Substitutions in a nanobody designed against a bacterial acyl carrier protein

Target, acyl carrier protein: MVLEKLKKIISEQFDIDEENITMDSSFQDDLNADSLDLVELIMAIEDEFDLEVDDDEVDKIKTVGDAVEYIQKTTDLE

Starting nanobody, numbered sequentially along the chain: QVQLVESGGGLAKPGGSLRLSCVATGTISRHNIMGWYRQAPGKDRELVAEITLGKFREYADSVKGRFTISRDDAKNAVYLQMSDLKSEDTAVYYCNIISFYTVRGRIRRDDYWGQGTRVTVSS

Co-folded model of the target and the binder:
């Protein structure tokens, strides 16, 4: 459920088909996120999952999989 | 009222170093981008470096490997460590903070600029 919701957010923001987004996709290297993209993505995640992303945890989130694991751990969602 | 106060500019020799500082007064959103731009005489203002969320950094090609941007969120401050300075780095340097908010489900932003601090690199 978390991955499916996250793929939708990423797909809409980056105009990429959901089928091309995997757990191993890197935000900077594979999705070409710039600073504006990252801010908007974090705000979209916080809104969708009703959480605040800790600045100290941001550097540990490199891939879509990292984001899924963070959201699952923080919210206890699947 | 958000105000940006820049410091650290001045005169340097080629190969020298300077550290620019910018401190914001007032309240800015935790979702922000802090950066440095520069404008040489007769040229358009150009991005030098920017930083988000404490970790993601972007640099102009002309300064990669020589300049380092950093931030201190407790102080609402952003810094530019300038090393191996060259004459082409001569410019007025401007601090910039873009602060993002959600208002009625829409992302809005406020764009703040400092007054500029002059950097001169010459023999």
């Amino acid at each position: 459920m978390v991955l499916e919701k996250l793929k939708k957010i990423i797909s809409e923001q980056f105009d990429i088909d959901e089928e091309n987004i995997t757990m191993d996709s890197s935000f900077q290297d594979d999705l070409n996120a710039d600073s504006l993209d990252l801010v908007e993505l974090i705000m979209a995640i916080e809104d969708e999952f009703d959480l605040e992303v800790d600045d100290d945890e941001v550097d540990k989130i490199k891939t879509v999989g990292d984001a899924v694991e963070y959201i699952q751990k923080t919210t206890d969602l699947e | 009222q958000v105000q940006l106060v820049e410091s650290g500019g001045g005169l340097a020799k080629p190969g020298g170093s300077l550290r620019l500082s910018c401190v914001a007064t007032g309240t800015i959103s935790r979702h922000n981008i802090m950066g440095w731009y520069r404008q040489a005489p007769g040229k358009d203002r150009e991005l030098v470096a920017e930083i988000t969320l404490g970790k993601f950094r972007e640099y102009a090609d002309s300064v990669k490997g020589r300049f380092t941007i950093s931030r201190d969120d407790a102080k609402n401050a952003v810094y530019l460590q300038m090393s191996d300075l060259k004459s082409e780095d001569t410019a007025v340097y401007y601090c910039n903070i873009i602060s993002f908010y959600t208002v009625r489900g829409r992302i809005r932003r406020d764009d703040y600029w400092g007054q500029g601090t002059r950097v001169t690199v010459s023999s």

All structures are computed, and the effect of each substitution is inferred from a model of the interface rather than measured.

(1) The first mutant combines I33V in CDR1 with F100R in CDR3. The binder's Ile33 packs against target Ser35 and Val39, and its Phe100 against target Leu36, Val39 and Met43. Under these substitutions, predicted affinity falls sharply, and the starting design remains the parent sequence. The mutant cannot be placed reliably on the target. A charged arginine probably suits this hydrophobic patch poorly, but the shorter valine may also contribute.

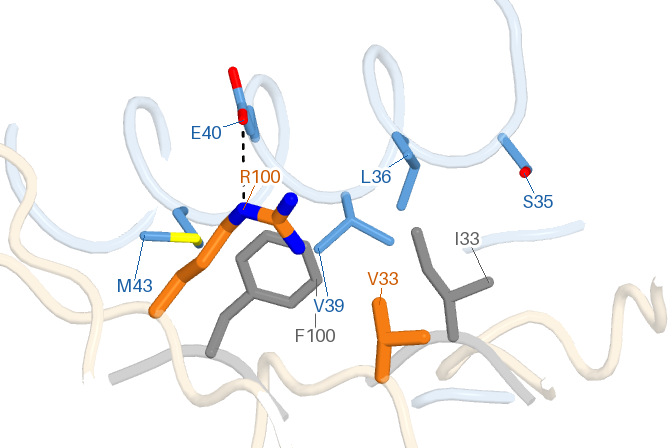
F100R and I33V near target Ser35, Leu36, Val39 and Met43, with old side chains in gray, new ones in orange and target residues in blue. Each close-up shows one of several predicted models, with close polar atoms joined by dashes; some don't hold up in repeat predictions, and the text doesn't count them.

(2) L53W enlarges a CDR2 leucine that only grazes target Asp55. Edited this way, the binder is expected to bind about as strongly, and the parent sequence stands. Trp53 packs against target Ile42, Asp55 and Val58, so the site appears to have room for a large ring without rewarding it.

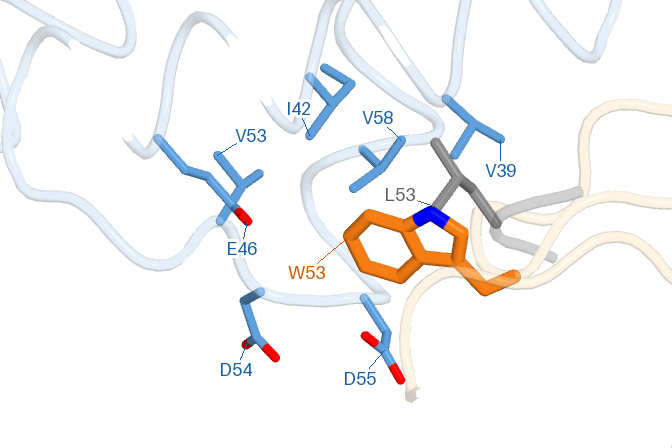
L53W beside target Ile42, Asp55 and Val58.

(3) R109V replaces a CDR3 arginine in marginal contact with target Leu36. With valine in place, the modelled binder holds the target much as before, and the substitution is not kept. Val109 has no consistent partner, suggesting that the arginine contributes little.

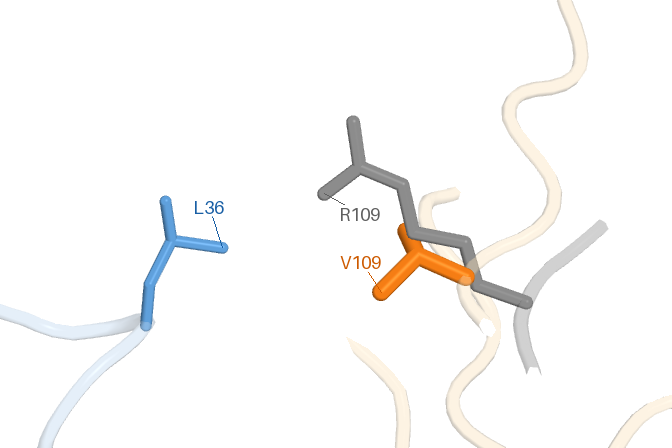
R109V near target Leu36.

(4) K55S and R109H replace the binder's Lys55, which lies against target Asp59 from CDR2, and the same peripheral Arg109. Under this pair, predicted affinity rises greatly, and the mutant becomes the parent sequence. Ser55 hydrogen-bonds to target Asp59 through both side chain and backbone, while His109 only brushes target Glu40. The binder's Ile98 also gains packing on target Leu36, and its Phe100 on Glu40. A smaller residue at 55 may let the loop sit closer, although neither substitution is tested alone.

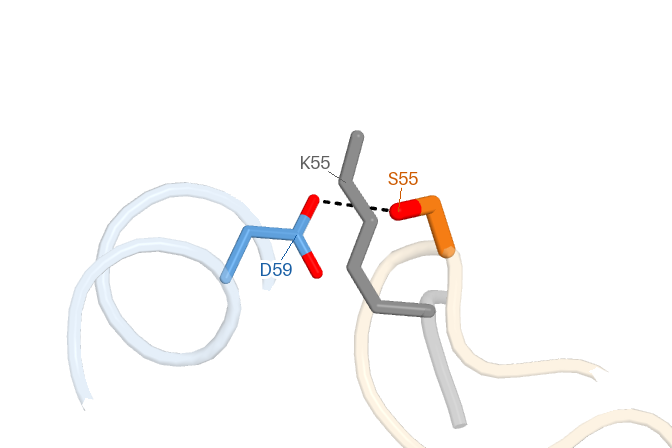
K55S beside target Asp59.

(5) I107R puts a positive charge in place of a CDR3 isoleucine that packs on target Glu40 and Met43. So edited, the binder is predicted to bind about as strongly, and the parent sequence is retained. Arg107 rests against target Ala44 and forms no salt bridge with Glu40. Packing gained by CDR2 may offset that lost around target Leu36.

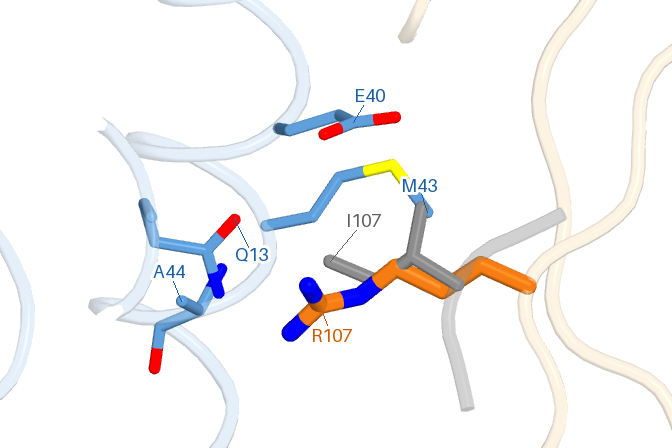
I107R among target Glu40, Met43 and Ala44.

(6) E50S and G54N both alter CDR2, where Glu50 hydrogen-bonds to target Ser35 and Gly54 lies at the edge of target Asp55 and Asp59. Once both are introduced, the binder is modelled to bind far more loosely, and the pair is dropped. Ser50 hardly reaches target Ser35, Asn54 only skims Asp59, and the binder's Ser55 loses its hydrogen bonds to Asp59. Either the shorter reach at 50 or the loss of glycine's backbone freedom could be responsible.

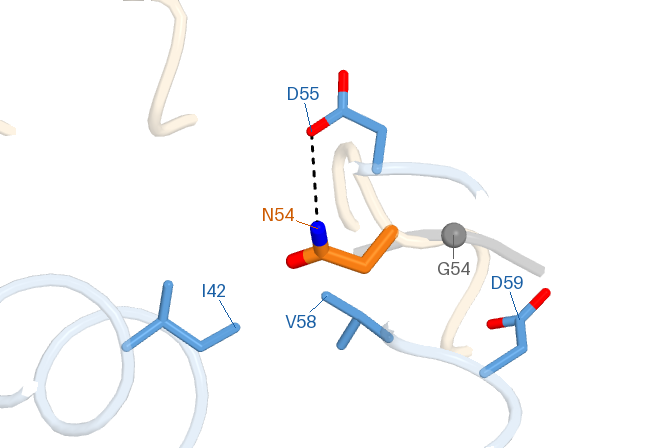
G54N near target Asp55, Val58 and Asp59.

(7) E50Y changes only the binder's Glu50, the hydrogen-bond partner of target Ser35. Under this substitution, computed affinity declines, and the parent sequence is unchanged. Tyr50 packs against the serine without bonding to it, which suggests that bulk cannot stand in for a well-placed polar group here.

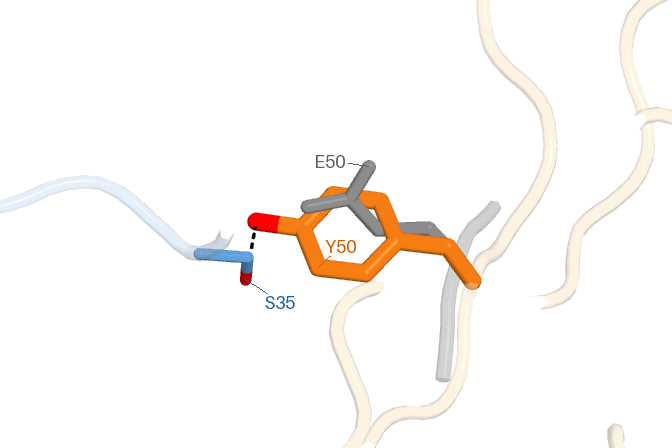
E50Y beside target Ser35.

(8) F100A and Y101R alter neighbouring CDR3 residues: Phe100 covers target Leu36, Val39, Glu40 and Met43, while Tyr101 scarcely meets Met43. With these edits, the binder is expected to bind less strongly, and neither is carried forward. Ala100 reaches only target Met43, and Arg101 stays marginal. Loss of the ring's hydrophobic coverage is the likelier cause, though it is not isolated.

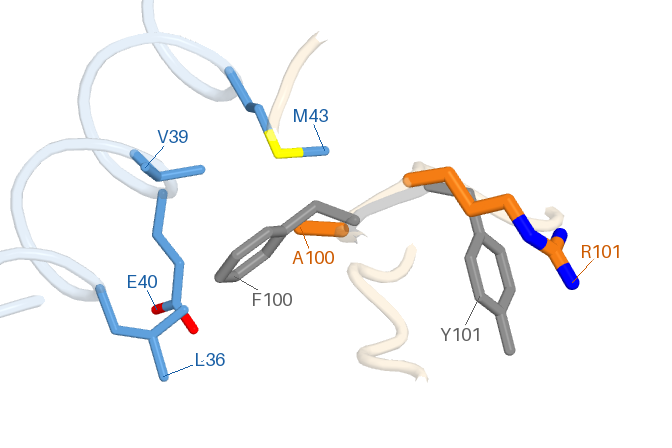
F100A and Y101R facing target Leu36, Val39, Glu40 and Met43.

(9) F100Y adds a hydroxyl to the ring that spans those same target residues. Once tyrosine is in place, the binder is predicted to bind much more loosely, so Phe100 stays. Tyr100 still packs on target Leu36, Val39 and Met43, but the binder's Ile33 and Ile98 both lose their packing on Leu36. The hydroxyl may crowd a snug site, or be buried without a partner.

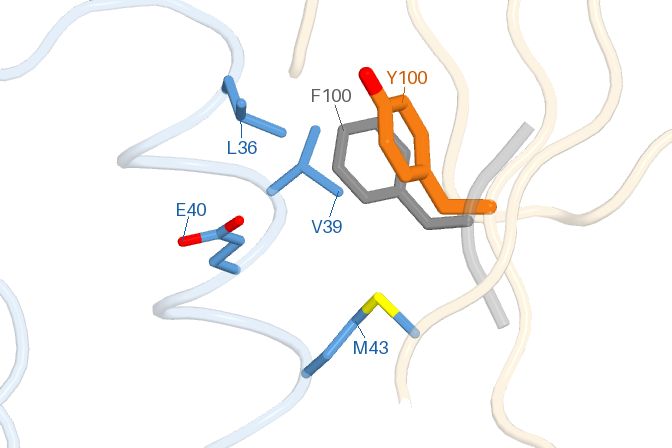
F100Y against target Leu36, Val39, Glu40 and Met43.

(10) T52I and T102L replace the binder's Thr52, which packs on target Ser35 from CDR2, and Thr102, which grazes target Met43 from CDR3. Under this pair, predicted affinity rises, giving a new parent sequence. Ile52 keeps the Ser35 contact, and Leu102 packs on Met43. The binder's Ser55 shifts its hydrogen bonding to the backbone of target Asp55 and Asp59. Added nonpolar surface beside the target's helix plausibly helps, but the two contributions cannot be separated.

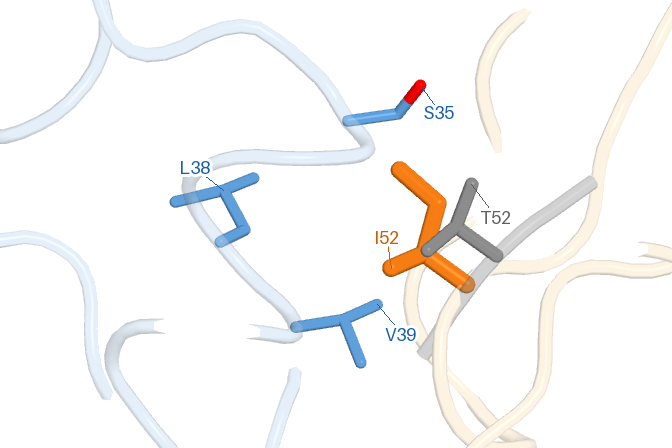
T52I near target Ser35, Leu38 and Val39.

(11) F56I replaces a CDR2 phenylalanine lying against target Gln28 and Asp59. Edited this way, the binder is expected to bind more strongly, and this mutant becomes the parent sequence. Ile56 keeps the Asp59 contact and trades target Gln28 for Val58. The compact branched side chain probably fits against that valine better than a flat ring does.

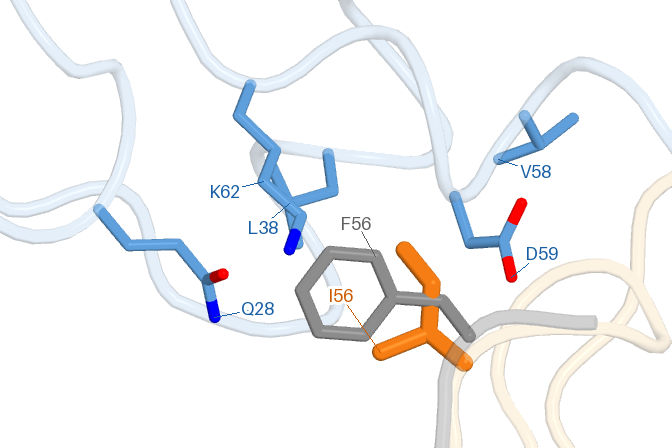
F56I among target Gln28, Val58 and Asp59.

(12) I52L and F100Y change the binder's Ile52, on target Ser35, and Phe100, on the patch running from target Leu36 to Met43. With both in place, the modelled binder holds the target far more loosely, and the parent sequence stands. Leu52 adds packing on target Leu38 and Tyr100 keeps the ring's partners, but the binder's Ile98 again loses Leu36. Given mutant 9, the tyrosine could account for the decline.

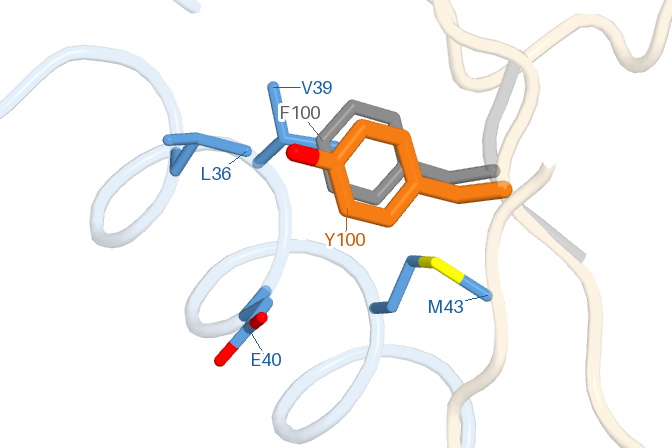
F100Y beside target Leu36, Val39, Glu40 and Met43.

(13) S55P and I56P place consecutive prolines in CDR2, where Ser55 hydrogen-bonds to the backbone of target Asp55 and Ile56 packs on target Val58 and Asp59. Under these substitutions, computed affinity drops steeply, and both are discarded. Pro55 rests on Asp59, Pro56 has no lasting contact, and the binder's Leu53 and Glu58 lose their contacts with target Val39 and Gln28, respectively. The rigid prolines probably reshape the loop.

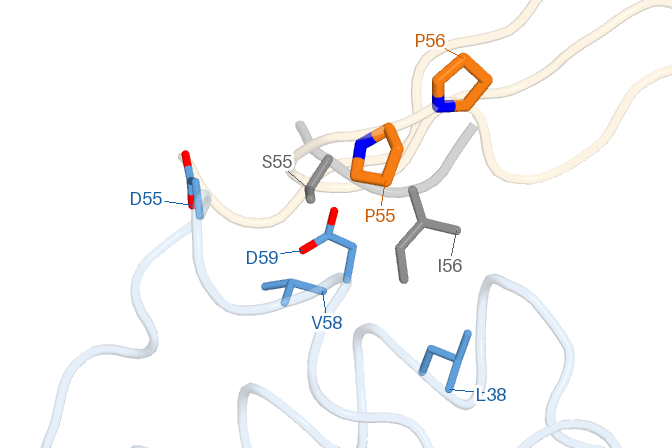
S55P and I56P near target Asp55, Val58 and Asp59.

(14) G54D replaces the binder's glycine at the edge of target Asp55, and is combined with F100Y at the ring covering target Leu36, Val39, Glu40 and Met43. So edited, the binder is predicted to bind much less strongly, and the parent sequence is retained. Asp54 brings a negative charge close to target Asp55, and Tyr100 packs only on Val39 and Met43. Repulsion may add to the loss, but F100Y is costly even alone.

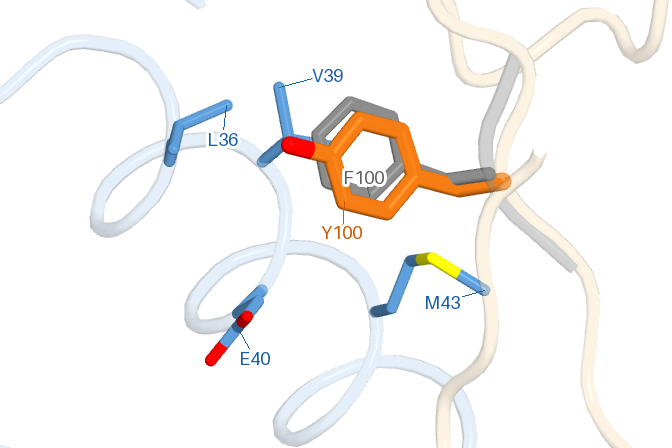
F100Y with target Leu36, Val39, Glu40 and Met43.

(15) R30V removes a CDR1 arginine that forms salt bridges with target Glu46 and Glu52, while E50D shortens the binder's Glu50, now only lightly touching target Ser35. Once both are introduced, the binder is expected to bind more loosely, and neither is kept. Val30 makes no stable contact, and Asp50 remains marginal. The lost charge pairing is a likely cause, although the shorter acid may share in it.

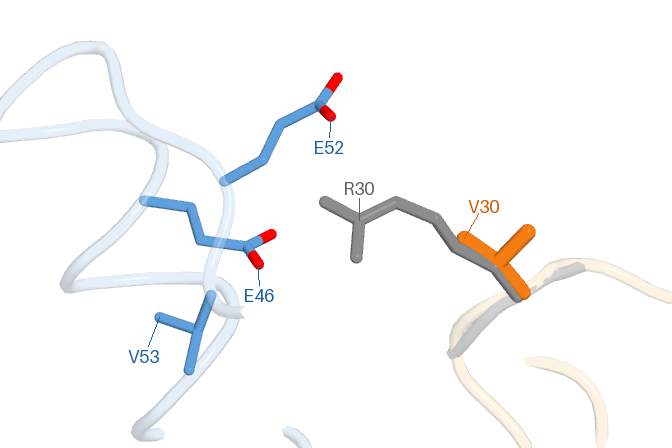
R30V near target Glu46, Glu52 and Val53.

(16) I107F puts an aromatic ring in place of the binder's isoleucine on target Glu40 and Met43. Under this substitution, predicted affinity hardly moves, and Ile107 stays. Phe107 extends the packing to target Ala44, while the binder's Arg30 loses its salt bridge with target Glu52. Together with mutant 5, this suggests a permissive position.

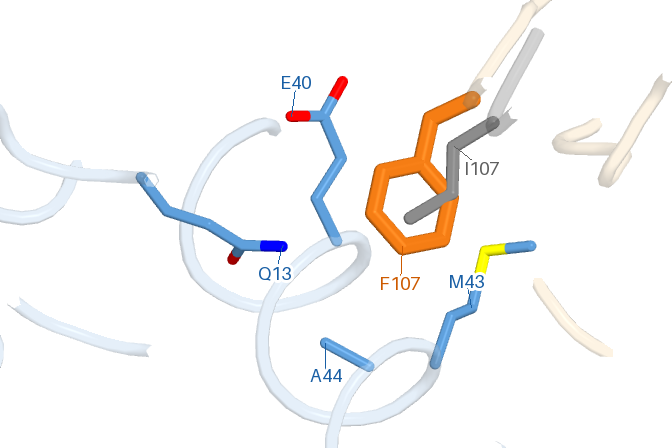
I107F among target Glu40, Met43 and Ala44.

(17) I98A trims a CDR3 isoleucine that packs on target Leu36. With this edit, the binder is modelled to bind about as strongly, and the parent sequence is unchanged. Ala98 has no regular contact with the target. That packing thus seems dispensable, and its loss is unlikely to explain the F100Y results.

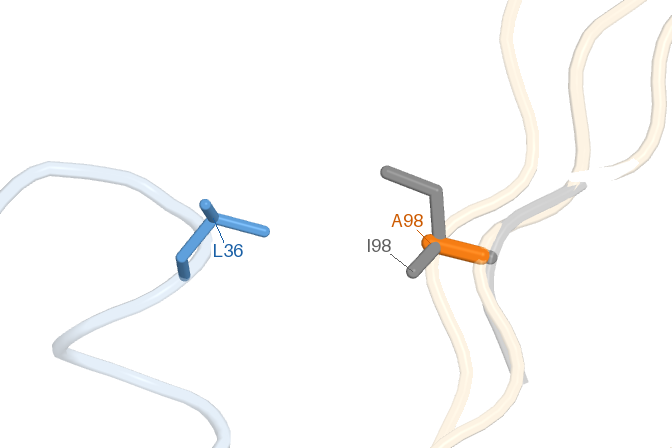
I98A near target Leu36.

(18) S55A removes the hydroxyl from the binder's Ser55, which hydrogen-bonds to the backbone of target Asp55. With alanine in place, the binder is predicted to bind much as before, and serine is retained. Ala55 packs on target Val58 instead. Small size may therefore matter more here than the hydrogen bond.

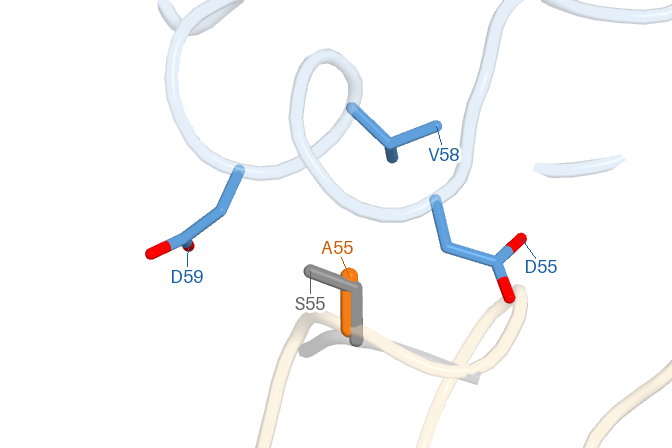
S55A near target Asp55, Val58 and Asp59.

The best design overall is mutant 11, which carries T52I, K55S, F56I, T102L and R109H. It has a confidently modelled interface and is predicted to bind far more strongly than the starting nanobody.

Final sequence: QVQLVESGGGLAKPGGSLRLSCVATGTISRHNIMGWYRQAPGKDRELVAEIILGSIREYADSVKGRFTISRDDAKNAVYLQMSDLKSEDTAVYYCNIISFYLVRGRIRHDDYWGQGTRVTVSS

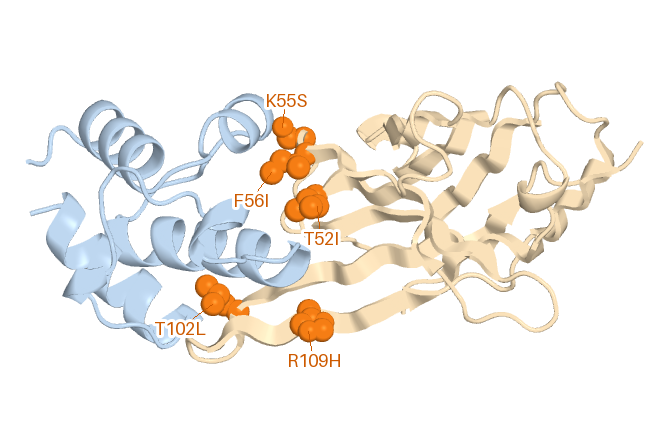
The final complex, with the target in pale blue, the binder in pale orange and side chains that differ from the start as orange spheres.

The predictions favor a binder that covers the target's helical patch of Leu36, Val39 and Met43 with nonpolar side chains. Phenylalanine at binder position 100 is the clearest preference, with Ile33 packing on the same helix. Near target Val58 and Asp59, they favor isoleucine over phenylalanine at binder position 56 and a small residue, serine or alanine, at 55. The binder's Ile52 and Leu102 are favored as a pair.

Around this core, the modelled interface pairs the binder's Arg30 with target Glu46 and Glu52, its His31 with Glu46, and its framework Arg71 with Asp55, so polar and basic side chains appear to suit the acidic rim. Glutamate is best kept at binder position 50, facing target Ser35. Positions 53, 98, 107 and 109 tolerate the replacements tested singly, and extra contacts at 53 or 107 bring no predicted gain.

The predictions argue most directly against tyrosine at binder position 100 or 50, and against prolines at 55 and 56 together. On the evidence of paired substitutions only, they also disfavor arginine or alanine at 100, replacing Gly54, and removing the charge of Arg30.